# An antibody Fv against the ribonuclease P protein

The binder covers a surface of the gammaproteobacterial ribonuclease P protein component where a helix runs through a short loop into a β-sheet. Lysines and arginines lie among polar and hydrophobic side chains there.

Target sequence: MTEANTETPSSHRFRHPSRIPDKASFGRVFKQANRSRDKMFTILYRDNRSNKARLGLAVSKKNCRKATGRNRLKRIIRESFRDEQGHLSGIDIVVLNQPAATNANNKALFLSLKKHWQHCSDQTPKTAG

Starting Fv: VH: QVQLQESGPGLVKPSETLSLTCTVSGFSSDLGVLHWVRQAPGKGLEWLGVISVDDYIDYNTPFTSRLTISVDTSKNQFSLKLSSVTAADTAVYYCARSELDAFAHWGQGTLVTVSS VL: EIVLTQSPDFQSVTPKEKVTITCRASQSVSNYLHWYQQKPDQSPKLLIKHANQLASGIPSRFSGSGSGTDFTLTINSLEAEDAATYYCQQTHGDPFTFGQGTKLEIK

A model of the two together, with the target as the first chain:
């Protein structure tokens, strides 16, 4: 099942990526979102009526059986998102892994994510008024 | 181009279960975000619920106890079951596929009459 | 639940005239307001998405405007084929809701 990624920076002053705050916000993305898909990831995204880019992770056991593999994917997704979140302001994004992502090298994963972030930024409707 | 087609019995007896299937074709990668909408004769449109990626499902509140939406990705079909029907459930039932959140693709609709 | 109230319920209009249909939401829906056309015995057809974006294949005589609570569908130079019922829909709040419809007849 999907869960918002939560992190408490107990002793760290660096900013971490903003997270989708709750199950209701996750549900909105699942039922009212556009999709961007390649063989590595499926990205669900929609505008969120705020100034923040917010990330949710749905990295599943079904598509990546080993916990170390899932943790690797989560780290890469978070790192990629952090680098681009200034260009994703006002968008809620949920990232789902596909089976091919498990064995893809880091360069391929970052390239896939970068194309997805650009697509999300280009395709999200702006508030009309 | 995405196409949707509803199928199922047109007549259902009161207290029984209404069961419909929507077949989706012409999509490029997956079934997408799929909705059921109904329209009673001479009335407006009523959203019933949605099924999305990773089998996420949500129902319009009055229907949560009676409505089941499901998907069979191997057949490119999603289904609606509405239990304990009454005459008030007589309507044309549509399936629709949304893009972003606007319902860009609709089936032709199928009339279901609830009558003894 | 967000209620959408359309005005008028019914309008009889001469061809080539400009037609304006309004949709008022009981609370803000931002720009998550869409317009559909439904002809007799047909399924709805998307006309306008996100308040003001013309859907693919829809004639340019259709346009939409507004945000928040007050929205307008405009048909410039009405044609006979535009006789239909028009619905607004919001997808901002749960559940998704439709307006009651505006029936448009050509005289």
């Amino acid at each position: 099942m999907t869960e918002a990624n939560t992190e408490t920076p107990s002793s760290h002053r660096f900013r971490h990526p903003s997270r989708i705050p709750d199950k209701a916000s996750f549900g909105r993305v699942f039922k009212q979102a556009n999709r961007s898909r390649d063989k590595m990831f499926t990205i669900l995204y929609r505008d969120n009526r705020s100034n923040k880019a917010r990330l949710g992770l749905a990295v599943s056991k079904k598509n990546c059986r080993k916990a170390t593999g899932r943790n690797r994917l989560k780290r890469i997704i978070r790192e990629s998102f952090r680098d681009e979140q200034g260009h994703l302001s006002g968008i809620d994004i949920v990232v789902l892994n596909q089976p091919a992502a498990t064995n893809a090298n880091n360069k391929a994963l970052f390239l896939s994510l970068k194309k997805h972030w650009q697509h999300c930024s280009d395709q999200t409707p702006k508030t009309a008024g | 181009q995405v196409q949707l087609q509803e199928s199922g019995p047109g007549l259902v007896k009161p207290s029984e279960t209404l069961s419909l299937t929507c077949t989706v074709s012409g999509f490029s990668s997956d079934l997408g975000v799929l909705h059921w909408v109904r329209q009673a004769p001479g009335k407006g449109l009523e959203w019933l619920g949605v099924i999305s990626v990773d089998d996420y499902i949500d129902y319009n509140t009055p229907f949560t106890s009676r409505l089941t939406i499901s998907v069979d990705t191997s057949k490119n079909q999603f289904s609606l079951k509405l239990s304990s029907v009454t005459a008030a459930d007589t309507a044309v039932y549509y399936c629709a596929r949304s893009e972003l959140d606007a319902f860009a693709h609709w089936g032709q609709g199928t009339l279901v009459t609830v009558s003894s | 639940e967000i209620v959408l109230t359309q005005s008028p319920d019914f309008q009889s209009v001469t061809p080539k005239e400009k037609v304006t249909i309004t949709c008022r939401a009981s609370q803000s829906v931002s720009n998550y307001l869409h317009w559909y056309q439904q002809k007799p015995d047909q399924s709805p057809k998307l006309l306008i998405k996100h308040a003001n974006q013309l859907a693919s294949g829809i004639p340019s005589r259709f346009s939409g405007s507004g945000s928040g609570t007050d929205f307008t569908l405009t048909i410039n130079s009405l044609e006979a084929e535009d006789a239909a019922t028009y619905y607004c829909q919001q997808t901002h709040g749960d559940p998704f809701t439709f307006g009651q419809g505006t029936k448009l007849e050509i005289k």

Structures and the effects of mutations are all inferred from computation, not measured. Numbering is sequential along each chain and follows no antibody scheme. Binder residues carry VH or VL, and all others are the target's. Each design mutates the baseline, meaning the best design so far, and is compared with it.

## CDR-L1 and CDR-H3 around Arg46

Glutamate in place of VL Tyr32 gives a predicted gain. The CDR-L1 tyrosine lies against Arg46 and hydrogen bonds to it and Asp47. Glutamate instead forms salt bridges with Arg28 and Arg46, while VL Phe96 picks up contact with Lys31. A carboxylate appears to suit these arginines better than a phenol does, and the mutation joins the baseline.

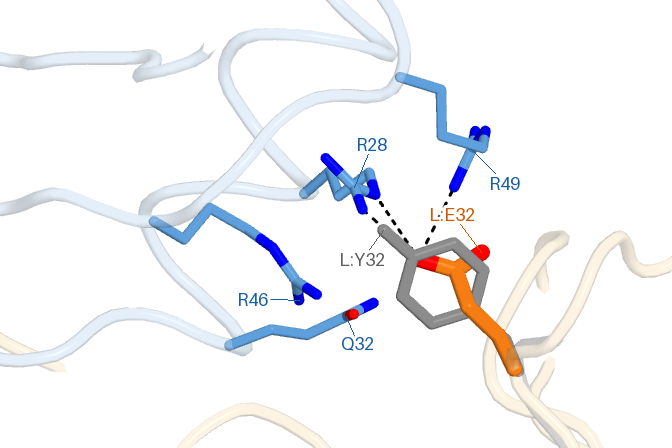
Glutamate (orange) in place of VL Tyr32 (gray), with the old binder laid onto the new pose and target Arg28, Gln32, Arg46 and Arg49 in blue. The close-ups each come from a single predicted structure, whose polar contacts are dashed; the text counts only contacts that most of the models share.

With glutamine in place of VH Asp101, predicted binding is much weaker. In this baseline the CDR-H3 aspartate rests against Gln32 and pairs with Arg46. The variant has no reliable pose, so its contacts cannot show whether the extra length or the missing charge is responsible. The baseline stands.

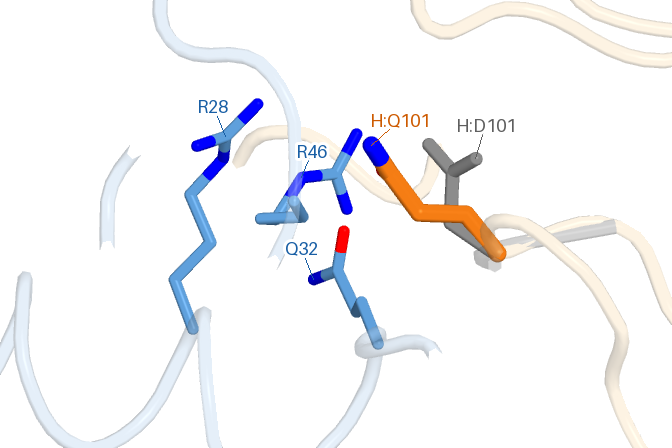
Glutamine in place of VH Asp101, laid onto the earlier pose beside Arg28, Gln32 and Arg46.

Tryptophan in place of VL Glu32 brings a large predicted loss. Glutamate bridges to Arg28 and Arg46, whereas the tryptophan design cannot be placed on the target with confidence. A bulky, neutral ring is probably a poor match for this charged spot, and glutamate stays.

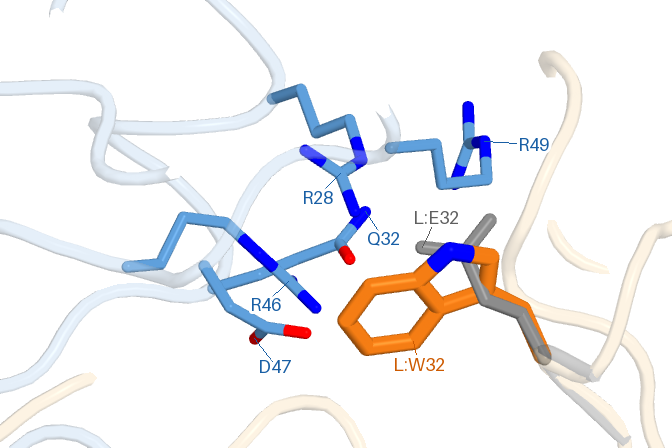
Tryptophan in place of VL Glu32, laid onto the earlier pose near Arg28, Arg46, Asp47 and Arg49.

## CDR-H1 and CDR-H2 over the sheet

Tryptophan in place of VH Asp30 leaves predicted binding about the same. Both side chains lie against Arg35 from CDR-H1, but only aspartate makes a salt bridge with it. Contact between the broad indole ring and the arginine may offset the lost pairing. The mutation is not carried forward.

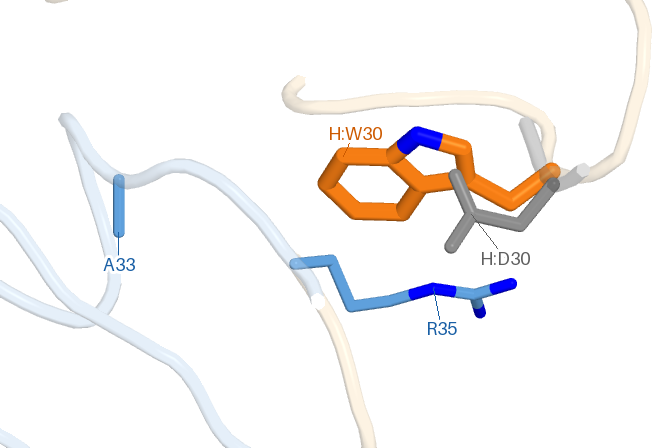
Tryptophan in place of VH Asp30, with Ala33 and Arg35.

The predicted effect of glycine in place of VH Val53 is positive. This CDR-H2 valine contacts Arg35, Leu44 and Leu96, while glycine only grazes Arg35. However, VH Ser52 gains backbone and side-chain hydrogen bonds to Arg35, and VH Asp54 trades contact with Leu96 for a salt bridge to Lys62. Removing the branched side chain plausibly lets the loop settle into these polar interactions. Glycine enters the baseline.

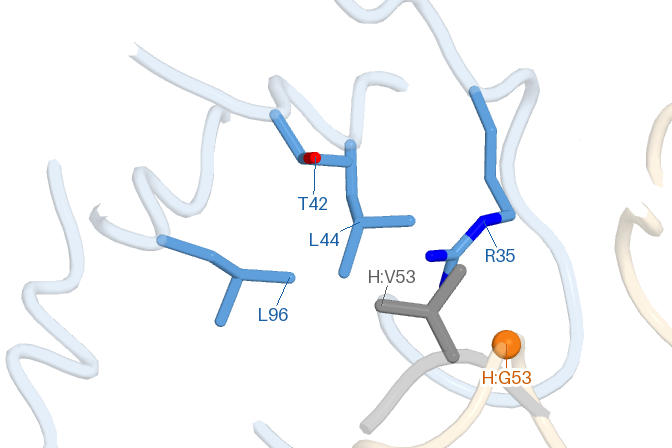
Glycine in place of VH Val53, with Arg35, Thr42, Leu44 and Leu96.

Glycine in place of VH Asp54 makes predicted binding weaker. The Lys62 salt bridge disappears, and glycine finds no consistent partner. Also lost are the VH Ser52 backbone hydrogen bond to Arg35, the VH Asp55 salt bridge to Arg35, and the contact of VH Leu100 with Ala33. The aspartate seems to help position the loop, and it is retained.

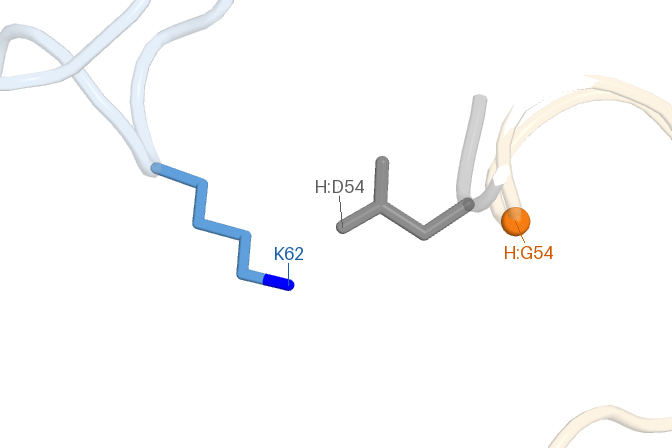
Glycine in place of VH Asp54, with Lys62.

Histidine in place of VH Asp30 has a strongly negative predicted effect. Histidine still lies against Arg35, but that arginine loses its salt bridges to both this position and VH Asp55. Charge alone is an incomplete explanation, since tryptophan is tolerated on the earlier baseline. The smaller ring may compensate less well, or the acid may matter more alongside VH Gly53. Aspartate remains.

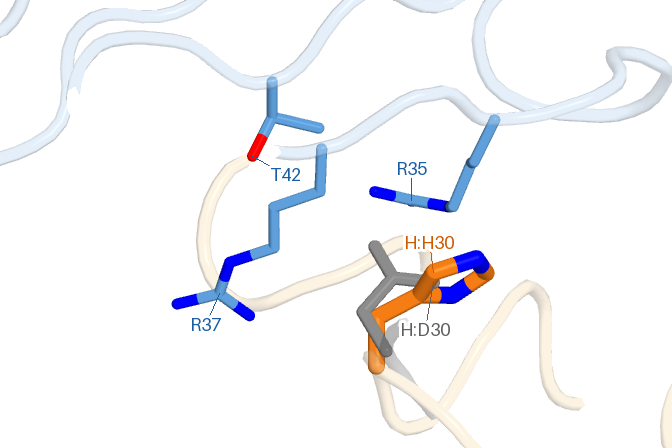
Histidine in place of VH Asp30, with Arg35, Arg37 and Thr42.

## CDR-H3 at the end of the helix

With alanine in place of VH Asp101, predicted binding is stronger. In the current baseline the aspartate touches Gln32 but no longer pairs with Arg46. Alanine keeps the Gln32 contact and adds a backbone-to-backbone hydrogen bond with it, although VL Glu32 loses its bridge to Arg28. Taken with the glutamine result, this suggests that small size matters more than charge here, perhaps by letting the main chains approach. Alanine is carried forward.

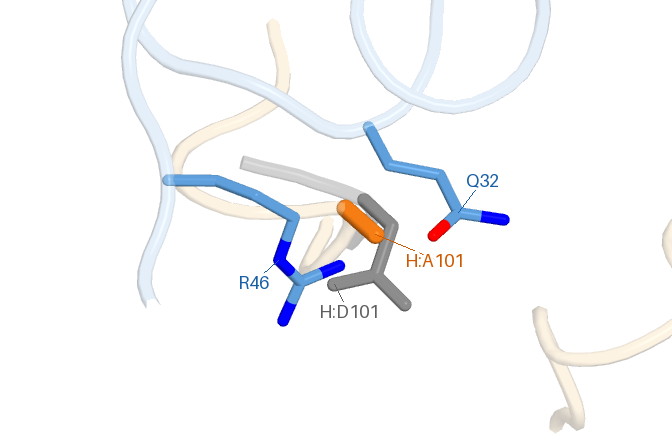
Alanine in place of VH Asp101, with Gln32 and Arg46.

## The side chains around Arg35

Serine in place of VH Asp30 produces a large predicted loss. It keeps contact with Arg35 but gives up the salt bridge, while VL Glu32 regains its pairing with Arg28. The likely shortfall is that serine offers neither a charge nor a broad ring. The baseline is unchanged.

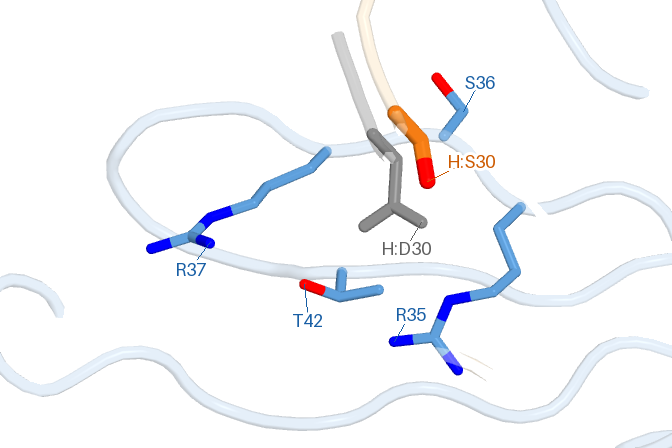
Serine in place of VH Asp30, with Arg35, Ser36, Arg37 and Thr42.

For glutamine in place of VH Asp30, predicted binding is far weaker. Where aspartate presses against Arg35 and pairs with it, glutamine only brushes Arg35, Ser36 and Arg37. A neutral amide apparently cannot stand in for the carboxylate, so aspartate is kept.

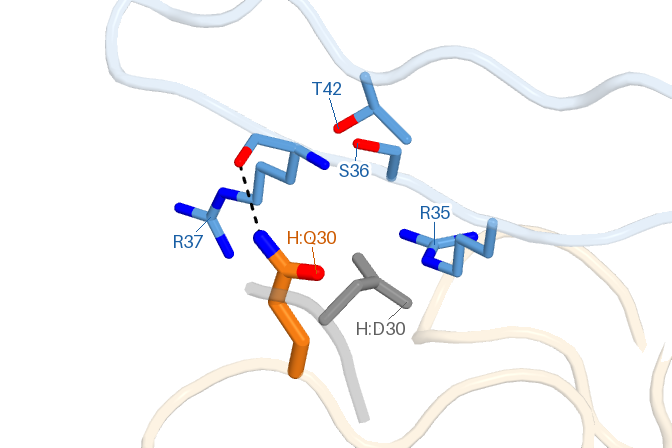
Glutamine in place of VH Asp30, with Arg35, Ser36, Arg37 and Thr42.

Glutamate in place of VH Asp55 yields a predicted gain. Either acid at this CDR-H2 position lies against Phe30 and Leu96 and forms a salt bridge with Arg35, so the contacts do not explain the difference. The extra methylene might allow the same interactions with less strain. Glutamate becomes part of the baseline.

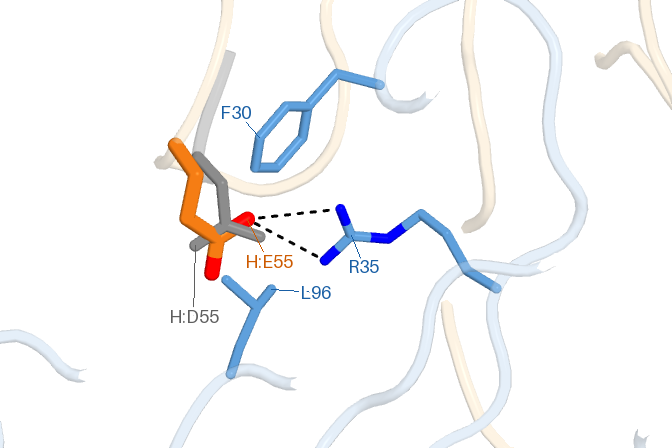
Glutamate in place of VH Asp55, with Phe30, Arg35 and Leu96.

## CDR-H1 at Lys31 and CDR-L1 at Arg49

The predicted effect of tryptophan in place of VH His35 is strongly negative. Histidine scarcely reaches Lys31, whereas tryptophan sits against it, and VL Phe96 gains contact with Gln32. Elsewhere in CDR-H1, though, VH Ser29 loses its packing against Arg37 and its hydrogen bond to that residue's backbone, and VH Val33 leaves Arg35. The large ring may displace the loop from the strand. Histidine stays.

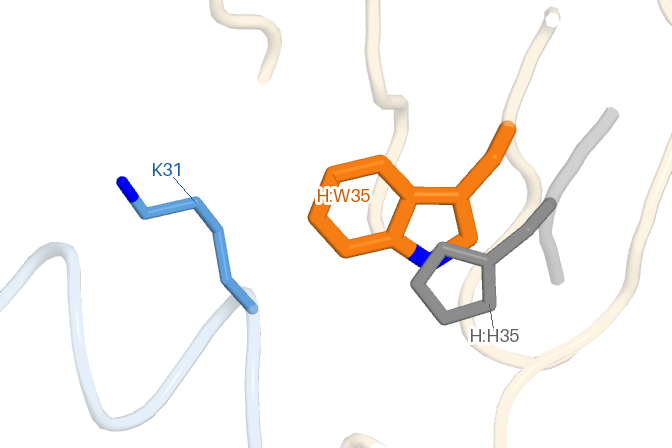
Tryptophan in place of VH His35, with Lys31.

Glycine in place of VL Ser30 is about neutral for predicted binding. This CDR-L1 serine has only a marginal contact with Arg49 in the baseline, and glycine has no stable contact at all. There seems to be little to lose here, and the baseline keeps serine.

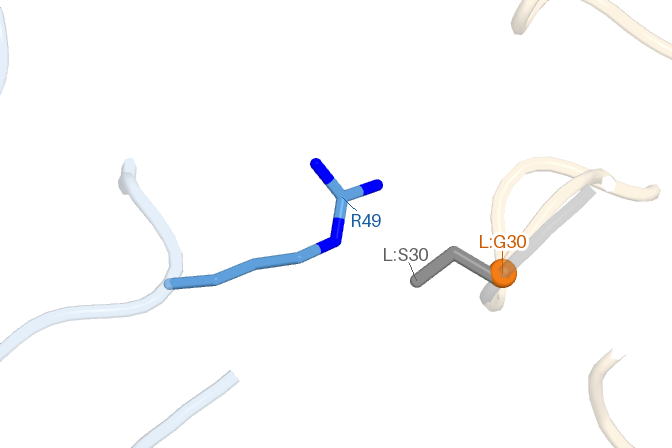
Glycine in place of VL Ser30, with Arg49.

## CDR-H2 and CDR-L3 along the helix

Aspartate in place of VH Tyr56 leads to a large predicted loss. The tyrosine lies across Gly27, Phe30 and Lys31, and without it no dependable pose emerges. A short acid presumably cannot cover this helical face as the ring does, even with a lysine nearby. Tyrosine is retained.

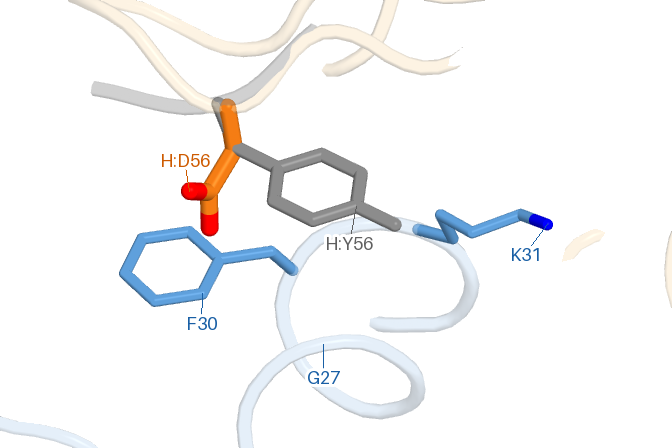
Aspartate in place of VH Tyr56, laid onto the earlier pose beside Gly27, Phe30 and Lys31.

With leucine in place of VH Ser52, predicted binding is much weaker. Serine nestles against Phe30, hydrogen bonds to its backbone, and bonds to Arg35 through both main chain and side chain. The leucine design has no trustworthy pose. Leucine lacks the hydroxyl and is probably too large for the space, so serine stays.

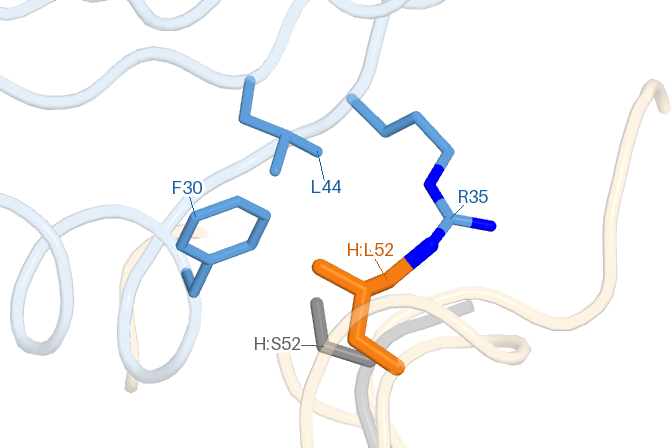
Leucine in place of VH Ser52, with Phe30, Arg35 and Leu44.

Serine in place of VL Thr91 leaves predicted binding essentially unchanged. Either residue hydrogen bonds to Gln32 through the CDR-L3 backbone, which may be why threonine's methyl group makes little difference. The baseline keeps threonine.

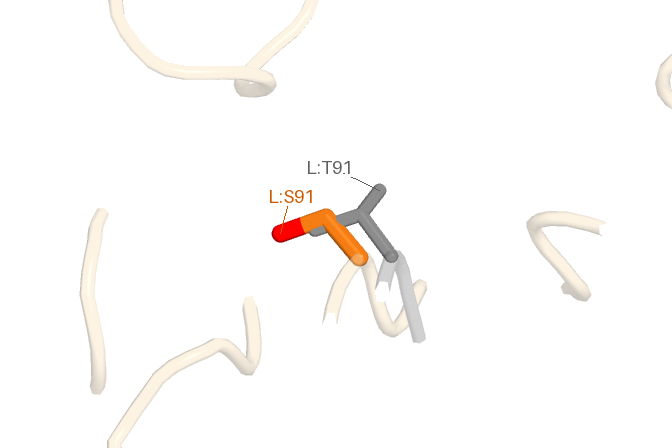
Serine in place of VL Thr91, with no target residue near enough to draw.

## The whole interface

The best design overall combines VL Glu32 with VH Gly53, VH Glu55 and VH Ala101. Its predicted binding is far stronger than that of the starting Fv, and its interface is modelled with confidence.

Its sequence: VH: QVQLQESGPGLVKPSETLSLTCTVSGFSSDLGVLHWVRQAPGKGLEWLGVISGDEYIDYNTPFTSRLTISVDTSKNQFSLKLSSVTAADTAVYYCARSELAAFAHWGQGTLVTVSS VL: EIVLTQSPDFQSVTPKEKVTITCRASQSVSNELHWYQQKPDQSPKLLIKHANQLASGIPSRFSGSGSGTDFTLTINSLEAEDAATYYCQQTHGDPFTFGQGTKLEIK

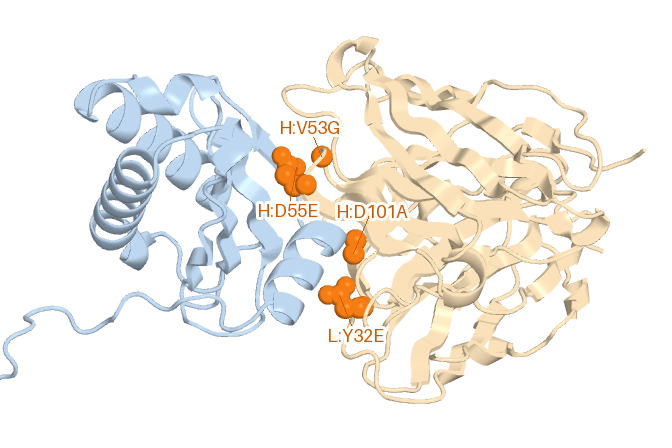
The final complex, with the target pale blue, the binder pale orange and the side chains that differ from the start as orange spheres.

The predictions favor acids placed to meet the target's basic side chains: VH Asp30 at Arg35 and Arg37, VH Glu55 at Arg35, VH Asp54 at Lys62, and VL Glu32, which pairs with Arg46 and Arg49 in the final complex. VH Asp58 and VL Asp94 also bridge to Lys31, though no mutation tests them. Against the helix, the favored residues are an aromatic VH Tyr56 and a small, hydrogen-bonding VH Ser52. Minimal side chains do best at VH 53 and VH 101, where they appear to make room for backbone hydrogen bonds.

The predictions argue against bulky replacements at VH 35, VH 52 and VL 32, glutamine at VH 101, glycine at VH 54 and aspartate at VH 56. They also favor keeping the acid at VH 30, where tryptophan is the only replacement tolerated among those tried, and that on an earlier baseline.